# Fitting a nanobody to the aromatic face of a TfoX/Sxy protein

Aromatic rings offer a binder plenty of surface to bury, but charged neighbors complicate the job, because covering a charge without pairing it costs energy. This site on a TfoX/Sxy family protein from Pseudomonadota posed that problem, with phenylalanines and tyrosines lying among arginine and lysine side chains. All structures and binding effects here were computed, and none has been tested experimentally.

The target sequence: MANSLAGEVAYTLRGLGDVEVRRFFAGSSLRLGGVQFAFVMKGVLYLRVNDLTRGKFEDAGCKPFSYAGGDRKMTVASYYEAPADVMEDPSMLRRWVRDAHRAAIQAKSAGRRGWQRRAKRT

The starting nanobody: QVQLQESGGGLVQPGGSLRLSCSASGSISSVLEMGWYRQALGKQRELVANIDIFGTTEYIDSVKGRFTISRDNAKNMVYLQMNSLKPEDTAVYFCNAFIVLDLDDFDVQLYWGQGTQVTVSS

Residues are numbered sequentially along each chain, without an antibody numbering scheme. Each step made one substitution in the parent sequence, meaning the best design up to that point.

## CDR3 and the target's strands

The first step changed the binder's Asp105 to Ser, and the variant ranked level with the parent sequence. Aspartate had formed a salt bridge with target Arg48, while serine kept a backbone hydrogen bond to that residue. The charge pair seemed dispensable, but with nothing gained, Asp105 stayed.

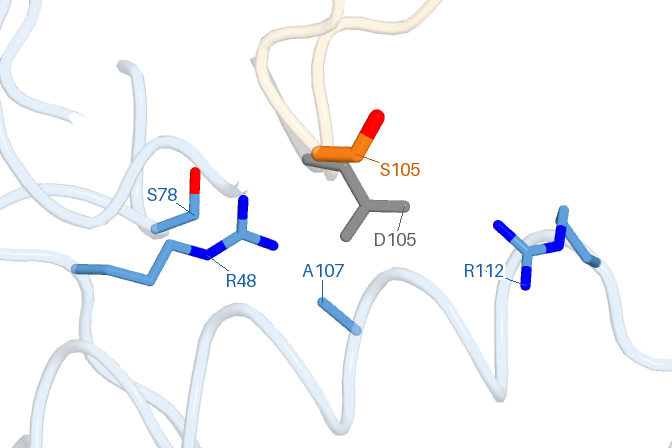
Asp105 to Ser near target Arg48 and Ser78, with the old side chain in gray, the new one in orange and target residues in blue. In every panel, a dashed line is a polar contact in that particular model; the text counts only contacts that most of the models share.

Changing Phe98 to Asn also left the ranking about the same, so phenylalanine was retained. Both side chains lay against target Phe25, and the binder picked up contacts from Ile53 to Phe25 and from Asn73 to target Gly70. Position 98 apparently did not require a ring.

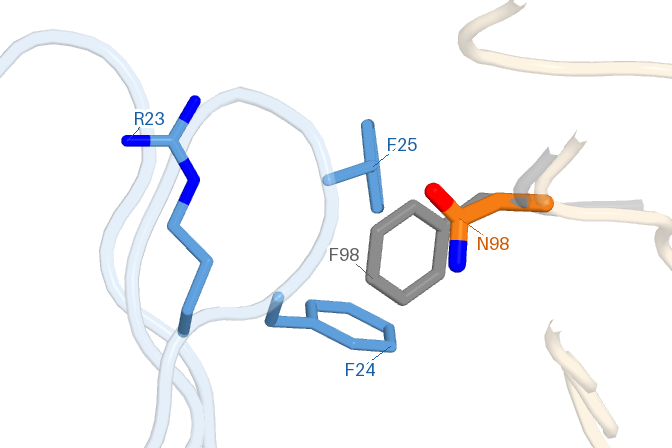
Phe98 to Asn beside target Arg23, Phe24 and Phe25.

Phe106 to Tyr was predicted to destabilize the complex and was dropped. The phenylalanine had nestled among target Phe24, Phe25, Phe39, Phe65, Val76 and Tyr79. Tyrosine lost Phe24 and Phe25 and gained a backbone hydrogen bond to target Gln36, as the binder shifted and CDR1 let go of target Tyr67. The added hydroxyl probably fitted poorly in this hydrophobic pocket.

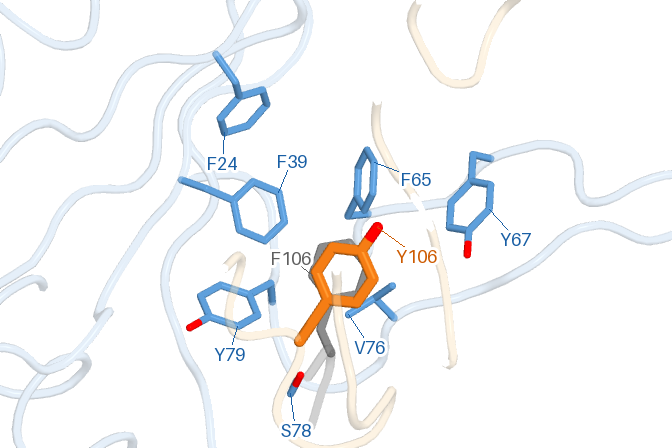
Phe106 to Tyr among target Phe24, Phe39, Phe65 and Tyr79.

With Tyr111 changed to Pro, the design scored below the parent sequence. Neither residue held a steady contact with the target, yet the binder moved, and its Phe106 and Val108 lost touch with target Phe25 and Phe24, respectively. Proline restricts the backbone and may have distorted the base of CDR3.

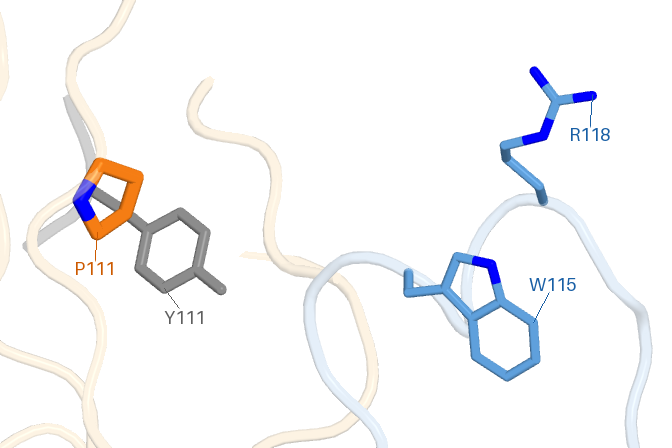
Tyr111 to Pro, shown with target Trp115 and Arg118.

Replacing Phe106 with Ser ranked far worse. The model could no longer place the binder reliably, so no new contacts could be read. A small polar side chain would presumably leave the aromatic pocket unfilled.

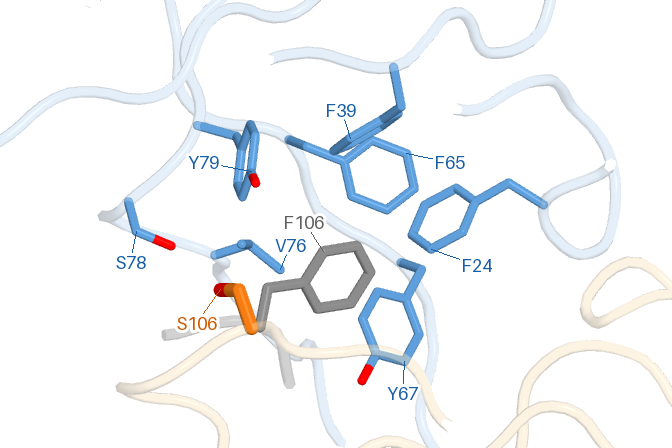
Phe106 to Ser, overlaid on the parent sequence's pose among target Phe24, Phe39, Phe65 and Tyr79.

## Around the target's Phe25 loop

In CDR2, Asp52 to Phe scored below the parent sequence, which still matched the starting design. Aspartate had rested on target Ala26, and the ring reached Phe25 as well. However, the binder shifted, breaking the salt bridge between its Glu33 and target Arg23 and pulling its Phe106 off Phe24. The extra bulk seemed to displace more useful interactions.

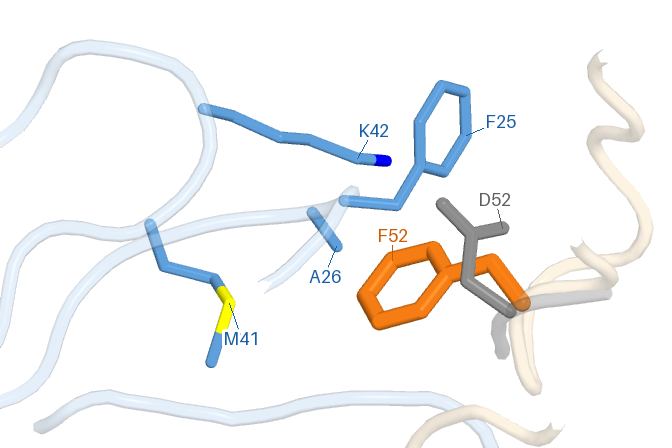
Asp52 to Phe near target Phe25, Ala26, Met41 and Lys42.

Phe98 to Trp was predicted to stabilize the complex and was carried forward. Tryptophan kept the contact with target Phe25 and extended to Arg23. Its broad indole ring can lie against both an aromatic ring and an arginine, which may explain the gain.

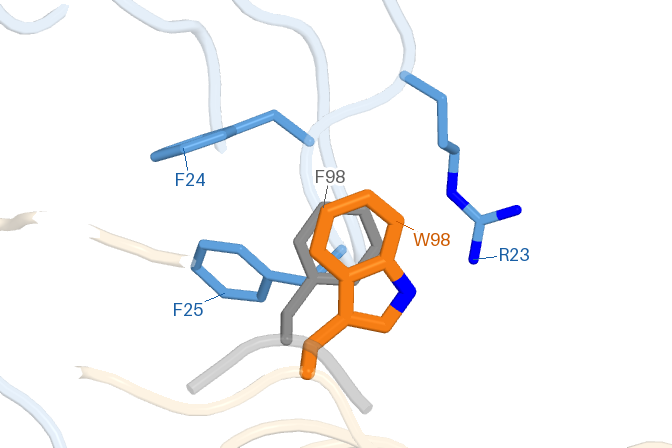
Phe98 to Trp beside target Arg23, Phe24 and Phe25.

The next step took Trp98 to Gln and scored on a par with the new parent sequence. Glutamine gave up target Arg23 but still touched Phe25 and hydrogen-bonded to its backbone, while the binder's Phe54 and Leu103 added packing. These contacts may have compensated for the missing indole. Trp98 remained.

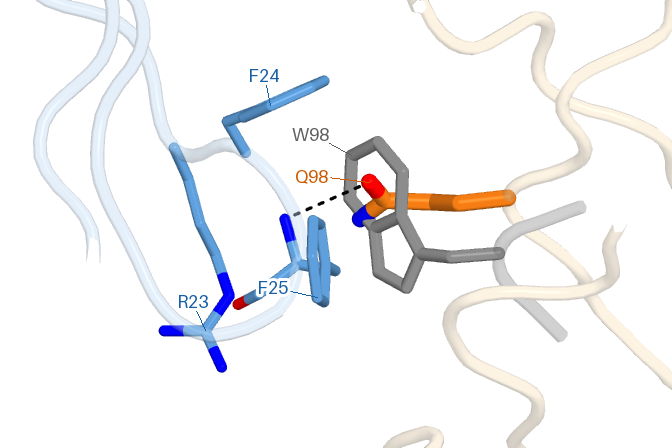
Trp98 to Gln beside target Arg23, Phe24 and Phe25.

Substituting Asp for Thr56 ranked better, and this variant became the parent sequence. Threonine had made no lasting contact, whereas aspartate formed a salt bridge with target Lys42. The binder's Tyr37 also gained a hydrogen bond to target Arg23. An idle CDR2 position now supplied a complementary charge, the likeliest source of the improvement.

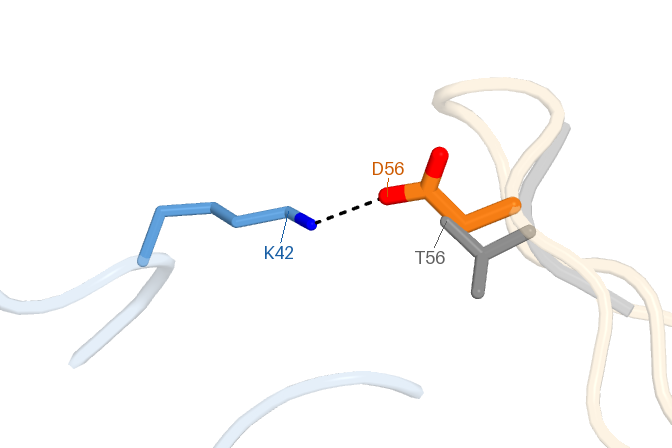
Thr56 to Asp near target Lys42.

## Tyr67 and the rim of the pocket

Val100 to Tyr, in CDR3, ranked worse and was set aside. Both residues only grazed target Tyr67, so the larger ring added little packing. The binder's Asp52 gained a salt bridge to target Lys42, but other contacts disappeared, including the backbone hydrogen bond from its Asp104 to target Ser78. The loop may have adjusted unfavorably to the bulk.

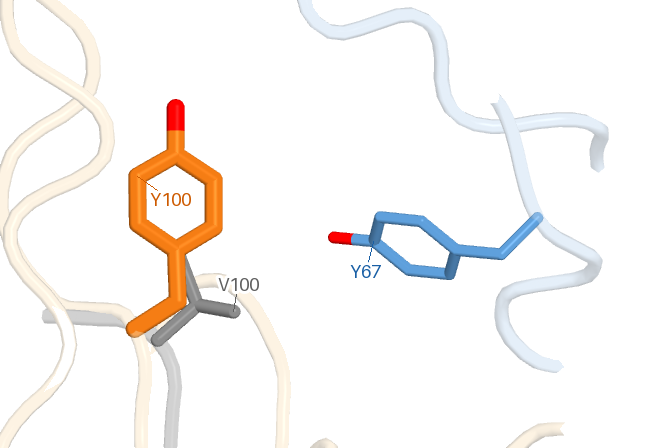
Val100 to Tyr near target Tyr67.

Turning Val108 into Asp was predicted to destabilize the complex severely. Either side chain sat against target Phe24, but aspartate put a charge on a nonpolar ring, probably shedding water with little in return. The binder's Leu32 also left target Tyr67, and its Glu33 lost a hydrogen bond to target Ala26.

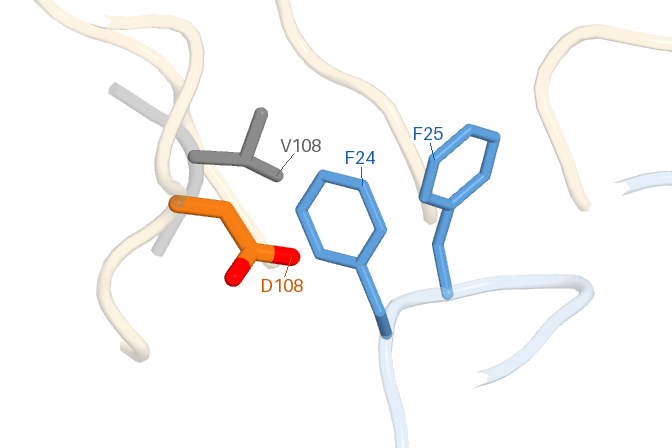
Val108 to Asp beside target Phe24 and Phe25.

In CDR1, Ser30 to Phe scored far below the parent sequence. Serine had hydrogen-bonded to target Tyr67. Phenylalanine packed against Tyr67 and Met74 instead, while the binder's Ile53 lost target Phe25. Added hydrophobic contact was apparently a poor exchange for a small, well-placed hydroxyl.

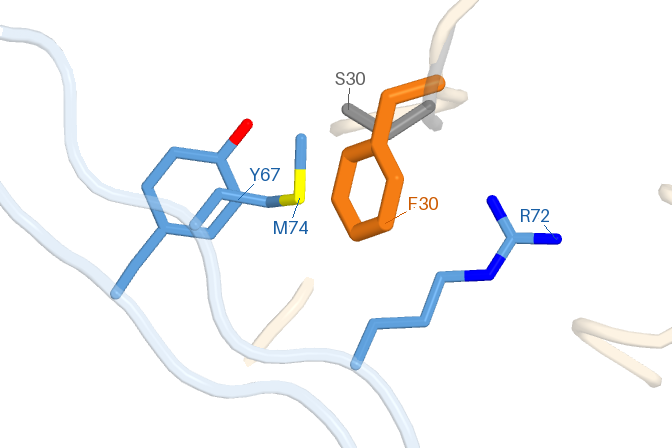
Ser30 to Phe near target Tyr67, Arg72 and Met74.

Phe106 to Leu also ranked far worse. Leucine still touched target Phe24, Phe39, Val76 and Tyr79, but missed Phe25 and Phe65. Together with the tyrosine and serine results, this suggested that the pocket needed a flat, wholly nonpolar ring, and that hydrophobicity alone was insufficient.

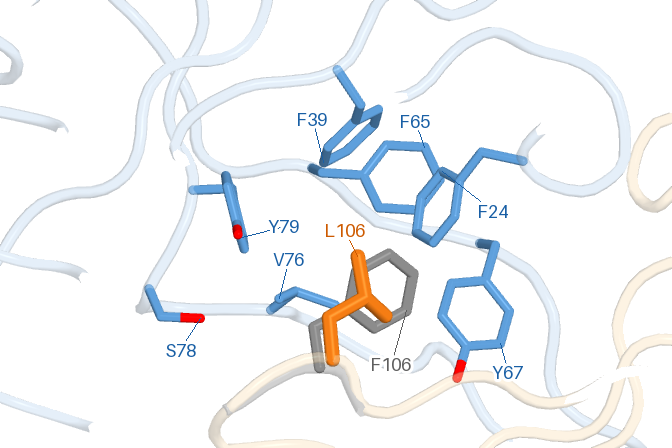
Phe106 to Leu among target Phe24, Phe39, Phe65 and Tyr79.

## The neighbors of Arg23 and Phe25

When CDR1's Glu33 was changed to Phe, the design fell far below the parent sequence. Glutamate had paired with target Arg23, hydrogen-bonded to the Ala26 backbone and leaned on Phe25. Phenylalanine kept only the packing, and the binder's Tyr37 and Trp98 lost Arg23 too. The acid likely organized this polar corner, so Glu33 stayed.

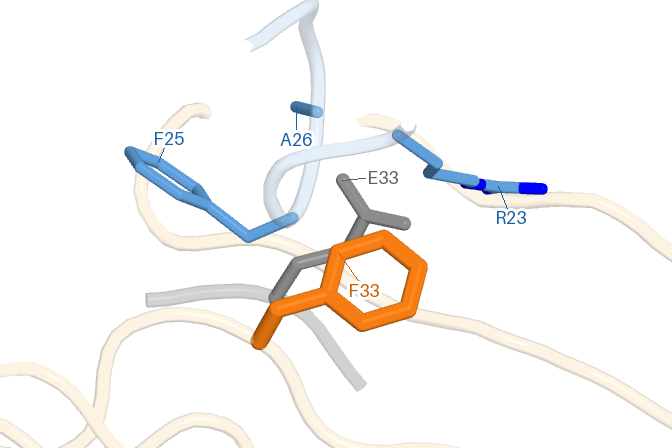
Glu33 to Phe beside target Arg23, Phe25 and Ala26.

Shortening Ile53 to Val in CDR2 scored above the parent sequence and was kept. Both residues contacted target Phe25 and Tyr67. The neighboring Phe54 gained target Phe65, while the binder's Tyr37 lost its hydrogen bond to Arg23. The smaller side chain may have let CDR2 settle more comfortably, though the contacts did not clearly explain the result.

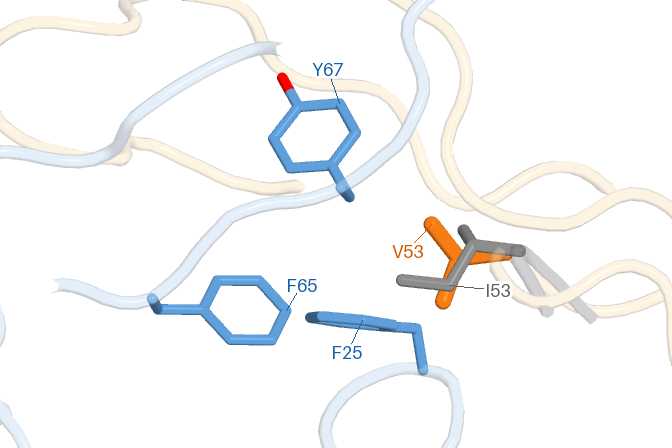
Ile53 to Val among target Phe25, Phe65 and Tyr67.

Trp98 to Tyr was predicted to destabilize the complex, so tryptophan was retained. By now the indole spanned target Arg23, Phe24 and Phe25. Tyrosine reached only Phe25, and the binder's Val53 lost that ring, despite gains by its Asp52 and Leu103. Tyrosine offered neither tryptophan's reach nor glutamine's backbone hydrogen bond, which could account for the drop.

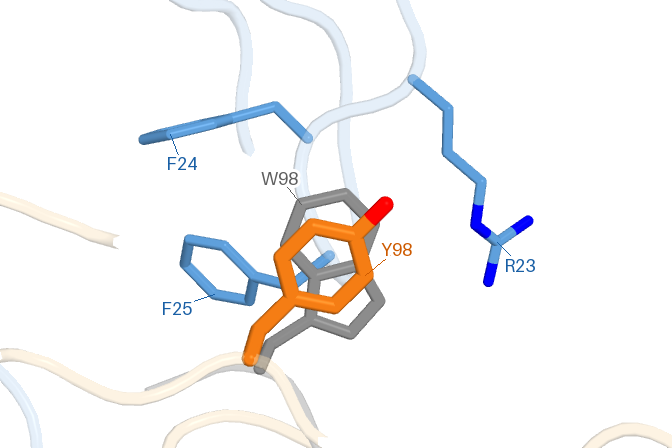
Trp98 to Tyr beside target Arg23, Phe24 and Phe25.

## The assembled interface

The best design combined Phe98 to Trp, Thr56 to Asp and Ile53 to Val. It ranked far better than the starting nanobody, and its interface was predicted with confidence.

Its sequence: QVQLQESGGGLVQPGGSLRLSCSASGSISSVLEMGWYRQALGKQRELVANIDVFGDTEYIDSVKGRFTISRDNAKNMVYLQMNSLKPEDTAVYFCNAWIVLDLDDFDVQLYWGQGTQVTVSS

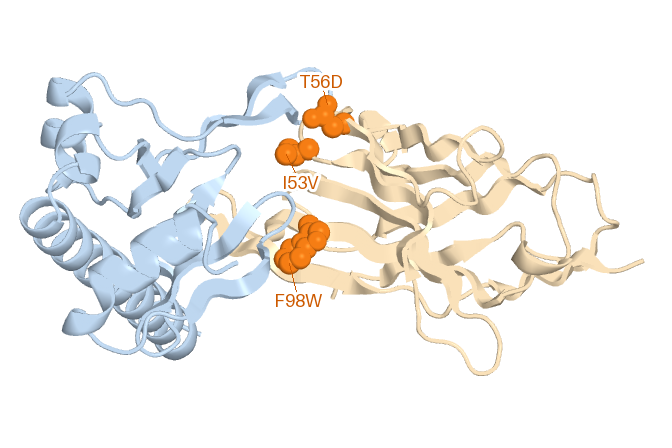
The final complex, with the target in pale blue, the binder in pale orange and side chains that differ from the start as orange spheres.

The predictions favored a hydrophobic center bordered by specific polar partners. Phe106 filled the target's aromatic pocket, with nonpolar Val108 against target Phe24. Position 98 did best with tryptophan or glutamine beside target Phe25, and compact Val53 suited the space between Phe25 and Tyr67. Around the edge, the models favored acids at binder positions 33 and 56, facing target Arg23 and Lys42, and a small hydrogen-bonding residue at 30 for target Tyr67. The charge at 105 appeared optional.

The computed results argued against tyrosine, leucine or serine at 106, an acid at 108, proline at 111, and bulky rings at 30, 33, 52 or 100. Although this target's surface was rich in aromatics, new rings on the binder generally fared poorly when they displaced polar contacts.